The target is a Mut7-C RNAse domain-containing protein from the TACK group.

Target sequence: MAKLLLDSMCGRIARWLRFLGFDVVYAQDMEDDDIIKVARSTARVIVTRDRGLHLKALKLGLPSILLTSTNHVKNMAVILRSLDVLPSLPPVKTRCPLCNSPLIEVKAEDVKELLPSSNIATRYDKFWICPSCDKVYWIGSHWKNIKKVLDEILKEMREECDENCSR

Starting binder: QELLSERQMNSLFMMIFMDMQLGGDEDLFQSFLDLLKSGQDEEFMEQFFSYLKENFPEEYEENFSSEEAREQFIEFMKEMIDKIQ

The two are predicted to dock like this:
């Protein structure tokens, strides 16, 4: 699975990619030359809204994905299509959207003191913890919203294929 | 007794924040930020807890039945938003 480096304008995309299991470095407050240096030394694909950075990376032989839309679904579809990845729900493996650490599946009883109520522990059956930041995640009633967004991304990926394949 | 600890509030905040970022409309999160920055605390409270009732109904009923709990969480959110930016 490709490792990614996202520039500072791609925060929501970085969190989504981590949720889907990608190793994502989010380059906050970095100059273009430093971004290129990190991408080369860590073998990461650059994802950027900055056309200048994109063209510079390509000129230097580094893989780069340029995002040109303001629409999150279209941008996610471009990335996943470029990487030839079909995401699944729930992801087989997932990462902390905040810190990129691999999440660890845990039993409710192991994290119940961190949950806002004991009823969460009995209502839901899947929990994860980030070992680096101790944030707890669970699949709850909000999951339908996340699934809806991913279904839109998958639909967009099929529509992009139809346009490109006809050329 | 009904008040959440700081760690519990952090866990709940992170789940709500992730829901807005992953499943929600990006404009929704920005609209909440705009209400807080403009000092419209009463309108923010009403809209935010209406959102929680709709999308996190059990967490709302279990944790935010009292005005004190709701006010506590809003003050926590204001502090967290400064750190997220």
């Amino acid at each position: 699975m490709a490792k990614l480096l996202l520039d500072s304008m791609c925060g929501r995309i970085a969190r989504w990619l981590r949720f889907l299991g990608f190793d994502v470095v989010y380059a906050q407050d970095m100059e273009d030359d430093d971004i290129i240096k990190v991408a080369r030394s860590t073998a990461r694909v650059i994802v950027t809204r900055d056309r200048g950075l994109h063209l510079k990376a390509l000129k230097l032989g580094l893989p780069s994905i340029l995002l040109t839309s303001t629409n999150h679904v279209k941008n996610m579809a471009v990335i996943l299509r470029s990487l030839d990845v079909l995401p699944s729900l729930p992801p087989v493996k997932t990462r902390c959207p905040l810190c990129n650490s691999p999440l660890i599946e845990v039993k409710a009883e192991d994290v119940k003191e961190l949950l806002p109520s004991s009823n969460i522990a009995t209502r839901y059956d899947k929990f994860w913890i980030c070992p680096s930041c101790d944030k707890v995640y669970w699949i709850g009633s909000h999951w339908k919203n996340i699934k809806k967004v991913l279904d839109e991304i998958l639909k967009e990926m099929r529509e992009e294929c139809d346009e490109n394949c006809s050329r | 007794q009904e008040l959440l600890s700081e760690r519990q509030m952090n866990s709940l905040f992170m789940m709500i924040f992730m829901d807005m970022q992953l499943g929600g409309d990006e404009d929704l999160f920005q609209s909440f930020l705009d209400l807080l920055k403009s000092g419209q605390d009463e309108e923010f409270m009403e809209q935010f807890f209406s959102y929680l009732k709709e999308n996190f109904p059990e967490e709302y009923e279990e944790n935010f039945s009292s005005e004190e709990a709701r006010e506590q969480f809003i003050e926590f959110m204001k502090e967290m938003i400064d750190k997220i930016q």

All structures and binding effects here are computed predictions, not experimental measurements.

## Variant 1: M20E/L22V

Both swaps sit in helix 1 of the starting binder, the first parent sequence, which cannot be placed reliably enough to assign contacts. The modelled interaction gets weaker. The variant's placement is also uncertain, and the swaps are dropped.

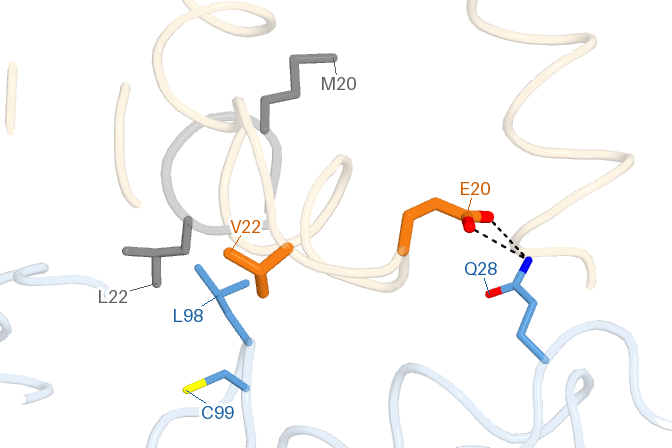
M20E/L22V near target Q28, L98 and C99, with the parent overlaid on the variant's pose (old side chains gray, new ones orange, target residues blue). In every panel, a dashed line is a polar contact in that particular model; only those that persist from model to model count as bonds in the text.

## Variant 2: M14V/M15F/D19M

Helix 1 trades two methionines for branched and aromatic side chains and loses an acid, at positions without established partners. Predicted binding is reduced. No dependable binding mode emerges to explain why.

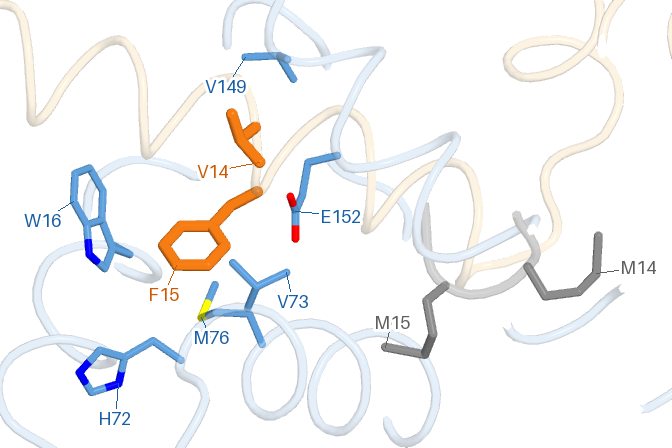
M14V/M15F near target W16, V73 and V149, with the parent overlaid on the variant's pose.

## Variant 3: L12A/M20L

Binder L12 shrinks and M20 becomes branched, both in helix 1 with unknown contacts. The pair is expected to reduce affinity, and the docking remains unresolved.

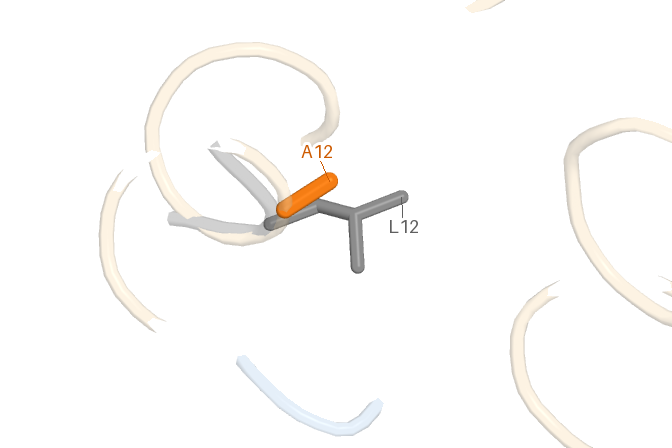
L12A, with the parent overlaid on the variant's pose and no target residue close enough to draw.

## Variant 4: L22Q/G24E/F56K

Polar or charged side chains replace binder L22 in helix 1 and the loop residues G24 and F56, none with assignable contacts. The modelled interaction weakens. Lost hydrophobic surface may contribute, but the geometry is too uncertain to tell.

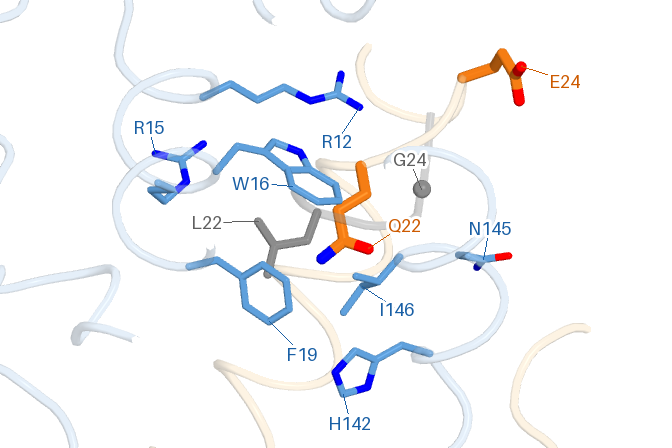
L22Q/G24E with target R12, R15, W16, F19 and I146.

## Variant 5: Q21I/L22T/F56Y

In the same unplaced parent, helix 1 gains two β-branched residues and loop residue F56 gains a hydroxyl. Predicted binding falls. There are no trustworthy contacts to interpret, although β-branching generally suits helices poorly.

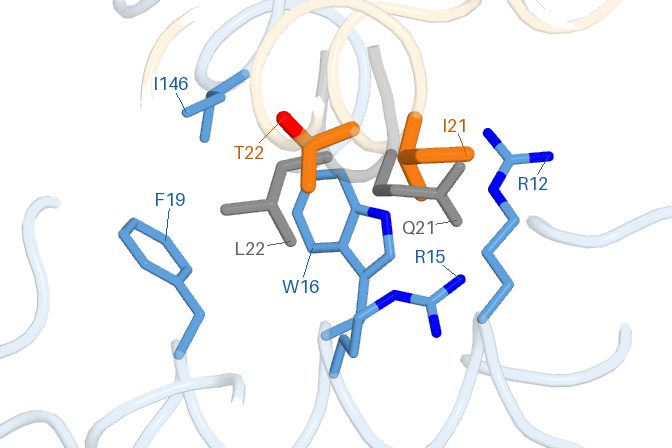
Q21I/L22T with target R12, R15, W16, F19 and I146.

## Variant 6: Q8L/M18F/E26S

Helix 1 becomes more hydrophobic and the following loop loses an acid; the original partners are unknown. These swaps are expected to lower affinity, again without a clear structural explanation.

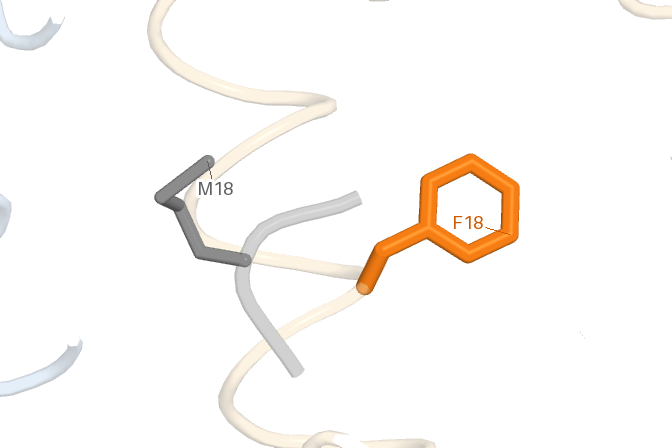
M18F, with the parent overlaid on the variant's pose and no target residue within drawing range.

## Variant 7: L12K/M18I/E26H

Helix 1 takes a positive charge and a β-branched residue, while histidine replaces loop E26, all at sites with undetermined contacts. The modelled interaction gets weaker, and the binder still has no settled position.

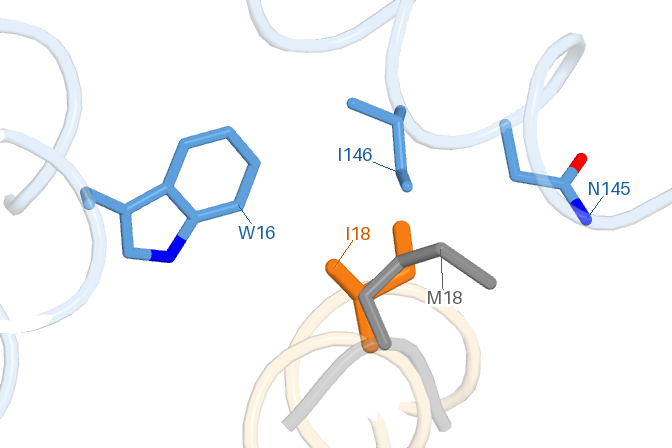
M18I near target W16, N145 and I146, with the parent overlaid on the variant's pose.

## Variant 8: L4E/E62M

An acid enters the binder's N-terminal loop and another leaves helix 4. Neither old residue has defined partners. Predicted binding is reduced for no identifiable reason, so the starting binder remains the parent sequence.

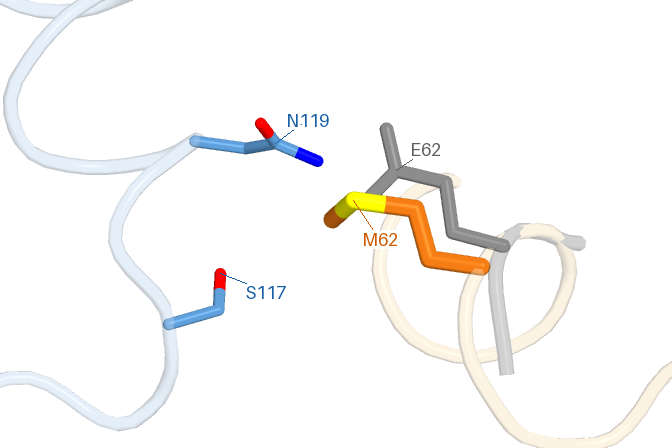
E62M near target S117 and N119, with the parent overlaid on the variant's pose.

## Variant 9: Q21E/L22M/M80Q

Helix 1 gains an acid beside a flexible methionine, and helix 5 gains a polar glutamine. The old contacts are unknown. Predicted binding is improved, and this becomes the parent sequence.

The binder now has a defined pose. Its E21 forms a salt bridge with target R15 and a backbone hydrogen bond with R12. Binder M22 nestles against target W16, F19 and I146, while binder Q80 only grazes target K135. Charge pairing beside an adaptable hydrophobic side chain plausibly anchors the helix, though no swap is tested alone.

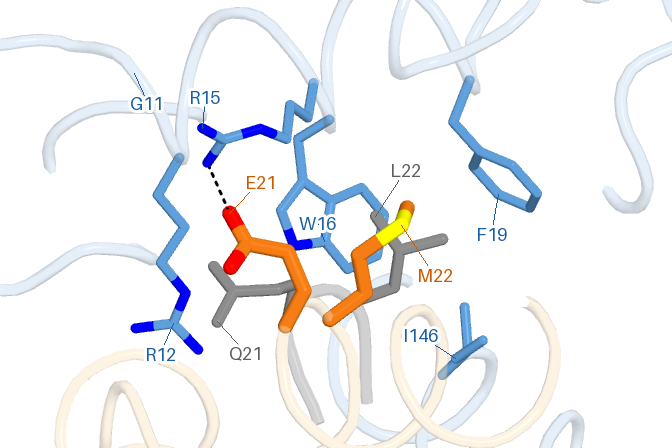
Q21E/L22M with target R12, R15, W16, F19 and I146.

## Variant 10: N10I/I84T/Q85R

Binder N10 in helix 1 hydrogen-bonds to target K135, I84 in helix 5 rests on target L98, and terminal Q85 brushes target Q28. The modelled interaction gets much weaker, and the swaps are discarded. The pose becomes uncertain, perhaps because a hydrogen bond and hydrophobic cover are removed together.

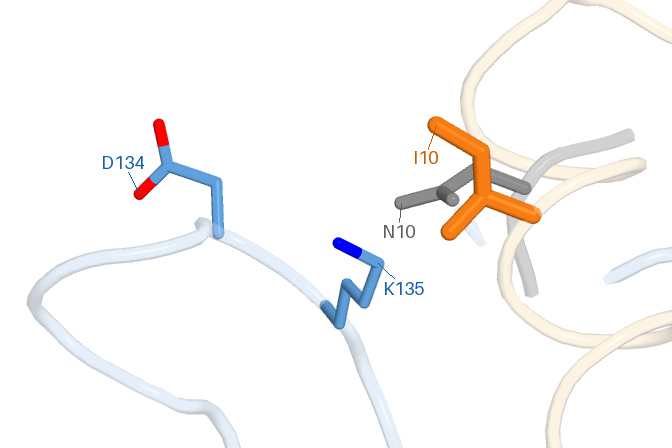
N10I with target D134 and K135.

## Variant 11: Q8E/L12M/F17R

In helix 1, Q8 lies along target L114, L115 and P116 and hydrogen-bonds to the L115 backbone. Binder L12 touches target P116, and F17 covers target R15 and L98. The swaps are expected to reduce affinity sharply and are not kept. No reliable placement survives; repulsion between the new arginine and target R15 is one possible cause.

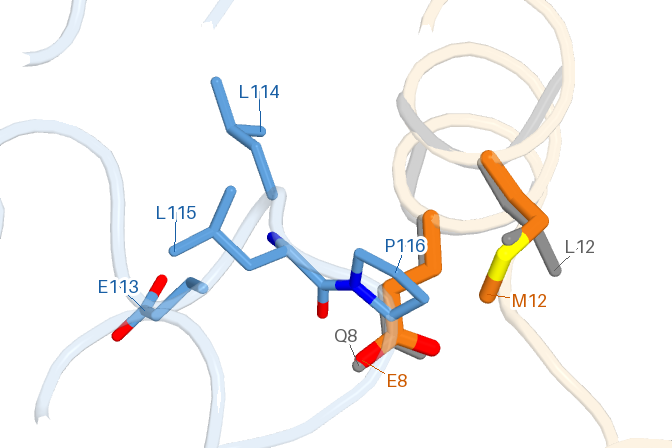
Q8E/L12M near target E113, L114, L115 and P116, with the variant overlaid on the parent's pose.

## Variant 12: E21F/E26I/I84F

Binder E21 in helix 1 pairs with target R15, and both it and loop E26 make backbone hydrogen bonds with target R12. In helix 5, I84 contacts target L98. Predicted binding is greatly reduced, so the parent stays. The docking is no longer clear, possibly because hydrophobic replacements for the acids suit this arginine-rich patch poorly.

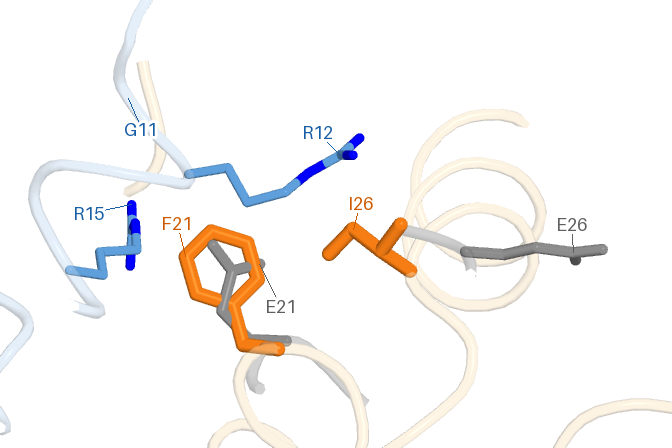
E21F/E26I with target G11, R12 and R15.

## Variant 13: M15Q/F17T/D19H

In helix 1, M15 lies against target W138 and H142, and F17 against target R15 and L98. Binder D19 touches target H142 and hydrogen-bonds to N145. The modelled interaction weakens, and the parent is retained.

Binder Q15 hydrogen-bonds to target H142 and the W138 backbone, and binder H19 to the target H142 backbone. Binder E26 gains a salt bridge with target R12. However, binder T17 has no steady partner, G24 loses its bond to target R12, and F56 leaves target S141. These losses may outweigh the new polar contacts.

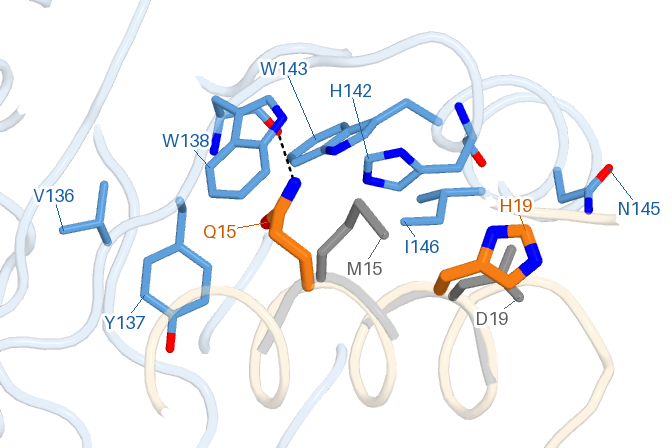
M15Q/D19H with target W138, H142 and N145.

## Variant 14: M14I/M15N/L33S

In helix 1, M14 sits against target L98, K135 and Y137, and M15 against target W138 and H142. Binder L33 in helix 2 has no lasting target contact. Predicted binding is greatly improved, and all three swaps enter the parent sequence.

Binder I14 keeps the same partners, while N15 hydrogen-bonds to the backbone of target V136 and W138. Its short amide may fit this strand particularly well, though its contribution is not isolated. Elsewhere, binder N55 bonds to target N145, and binder E58 and E59 engage target R123, while binder Q8, S11 and F56 lose some packing.

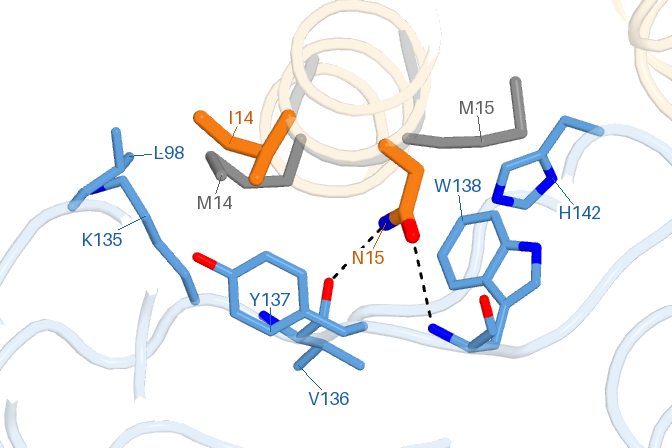
M14I/M15N with target L98, K135, V136, Y137 and W138.

## Variant 15: F17Y/E59K

Binder F17 in helix 1 now only skims target R15 and L98. In helix 4, E59 touches target I120, forms a salt bridge with R123 and hydrogen-bonds to Y124. A large drop in affinity is expected, and neither swap is kept.

Binder Y17 gains a hydrogen bond to target R15, but K59 finds no steady target partner, and binder N15 loses its bonds to the strand backbone. That loss and a positive charge near target R123 could explain the drop, despite new contacts from binder R7, Q8 and D19.

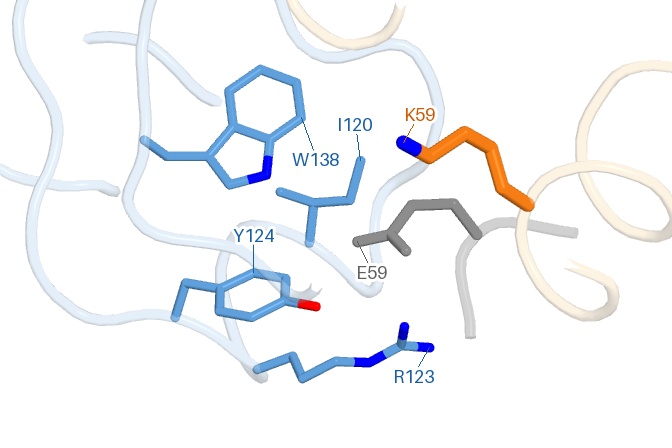
E59K with target I120, R123, Y124 and W138.

## Variant 16: S11N/E62H

Binder S11 in helix 1 hydrogen-bonds to the target L114 backbone. In helix 4, E62 bonds to target S117 and N119 and pairs with R123. The modelled interaction gets stronger, and both swaps are carried forward.

Binder N11 bridges the backbones of target L114 and V136, while H62 lies against target S117 and N119, keeping the N119 hydrogen bond. Binder N55 gains a backbone bond with target H142, although E59 loses its links to target R123 and Y124. Asparagine's longer reach may help, but the two swaps cannot be separated.

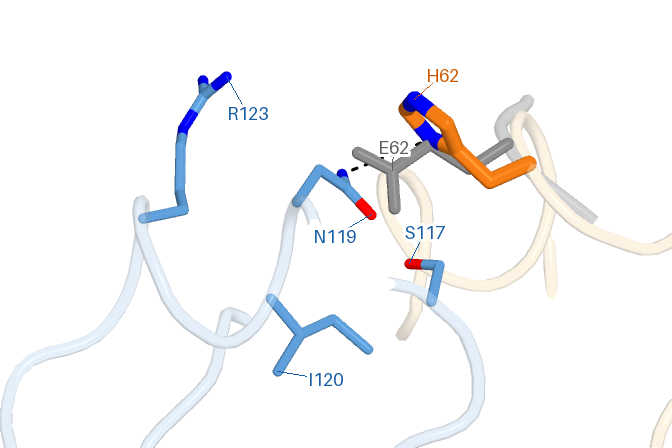
E62H with target S117, N119, I120 and R123.

## Variant 17: N10E/G24Q/F56S

Binder N10 in helix 1 now just brushes target K135. In the binder's loops, G24 makes a backbone hydrogen bond with target R12, and F56 rests on target H142. Predicted binding is much reduced, and the swaps are dropped.

The new residues make only glancing contacts: E10 with target K135, Q24 with target N145, and S56 with target S141 and H142. Binder I14 and F17 lose packing, while N15, M18 and E21 gain some. Losing glycine's flexibility and the aromatic ring may unsettle the interface.

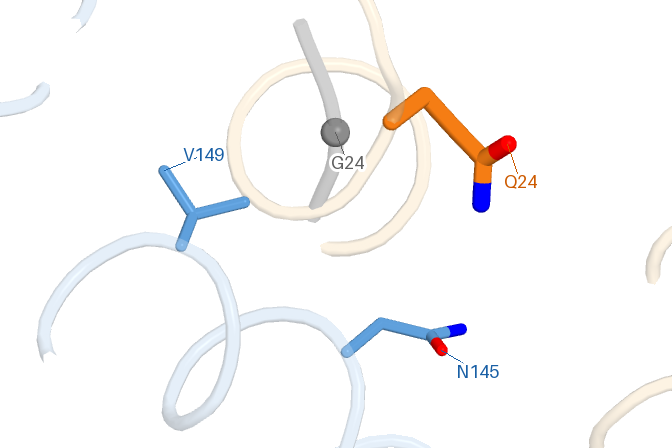
G24Q with target N145 and V149.

## What this target wants from a binder

Variant 16 is the best design overall. It carries S11N/M14I/M15N/Q21E/L22M/L33S/E62H/M80Q and is predicted to bind far better than the start.

Final binder: QELLSERQMNNLFINIFMDMEMGGDEDLFQSFSDLLKSGQDEEFMEQFFSYLKENFPEEYEHNFSSEEAREQFIEFMKEQIDKIQ

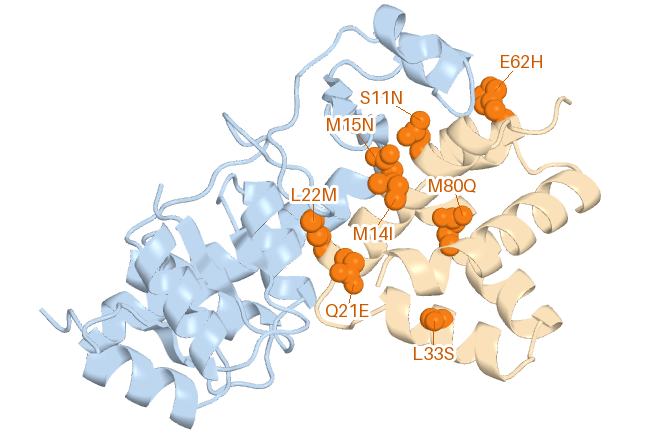
The final complex, with the target pale blue, the binder pale orange and side chains that differ from the start as orange spheres.

The predictions favor a hydrophobic center on binder helix 1: I14 against target L98 and Y137, M18 against target F19, Y137, W143 and I146, and flexible M22 against target W16, F19 and I146. Binder F17 and I84 add cover over target L98.

Around this center, they favor amides at binder positions 8, 11 and 15 that bond to the target backbone at L114, L115, V136 and W138. An acid at binder 21 complements target R15, and the loop containing G24 and E26 makes backbone hydrogen bonds with target R12. Farther along the binder, polar N55 and aromatic F56 meet target H142, acidic E58 pairs with target R123, E59 contacts target I120 and W138, and polar H62 bonds to target N119.

The predictions argue against hydrophobic replacements for binder E21 and E26, positive charge at 17 or 59, and replacing G24, F56 or I84. Because every variant combines swaps, these single-position preferences remain inferences.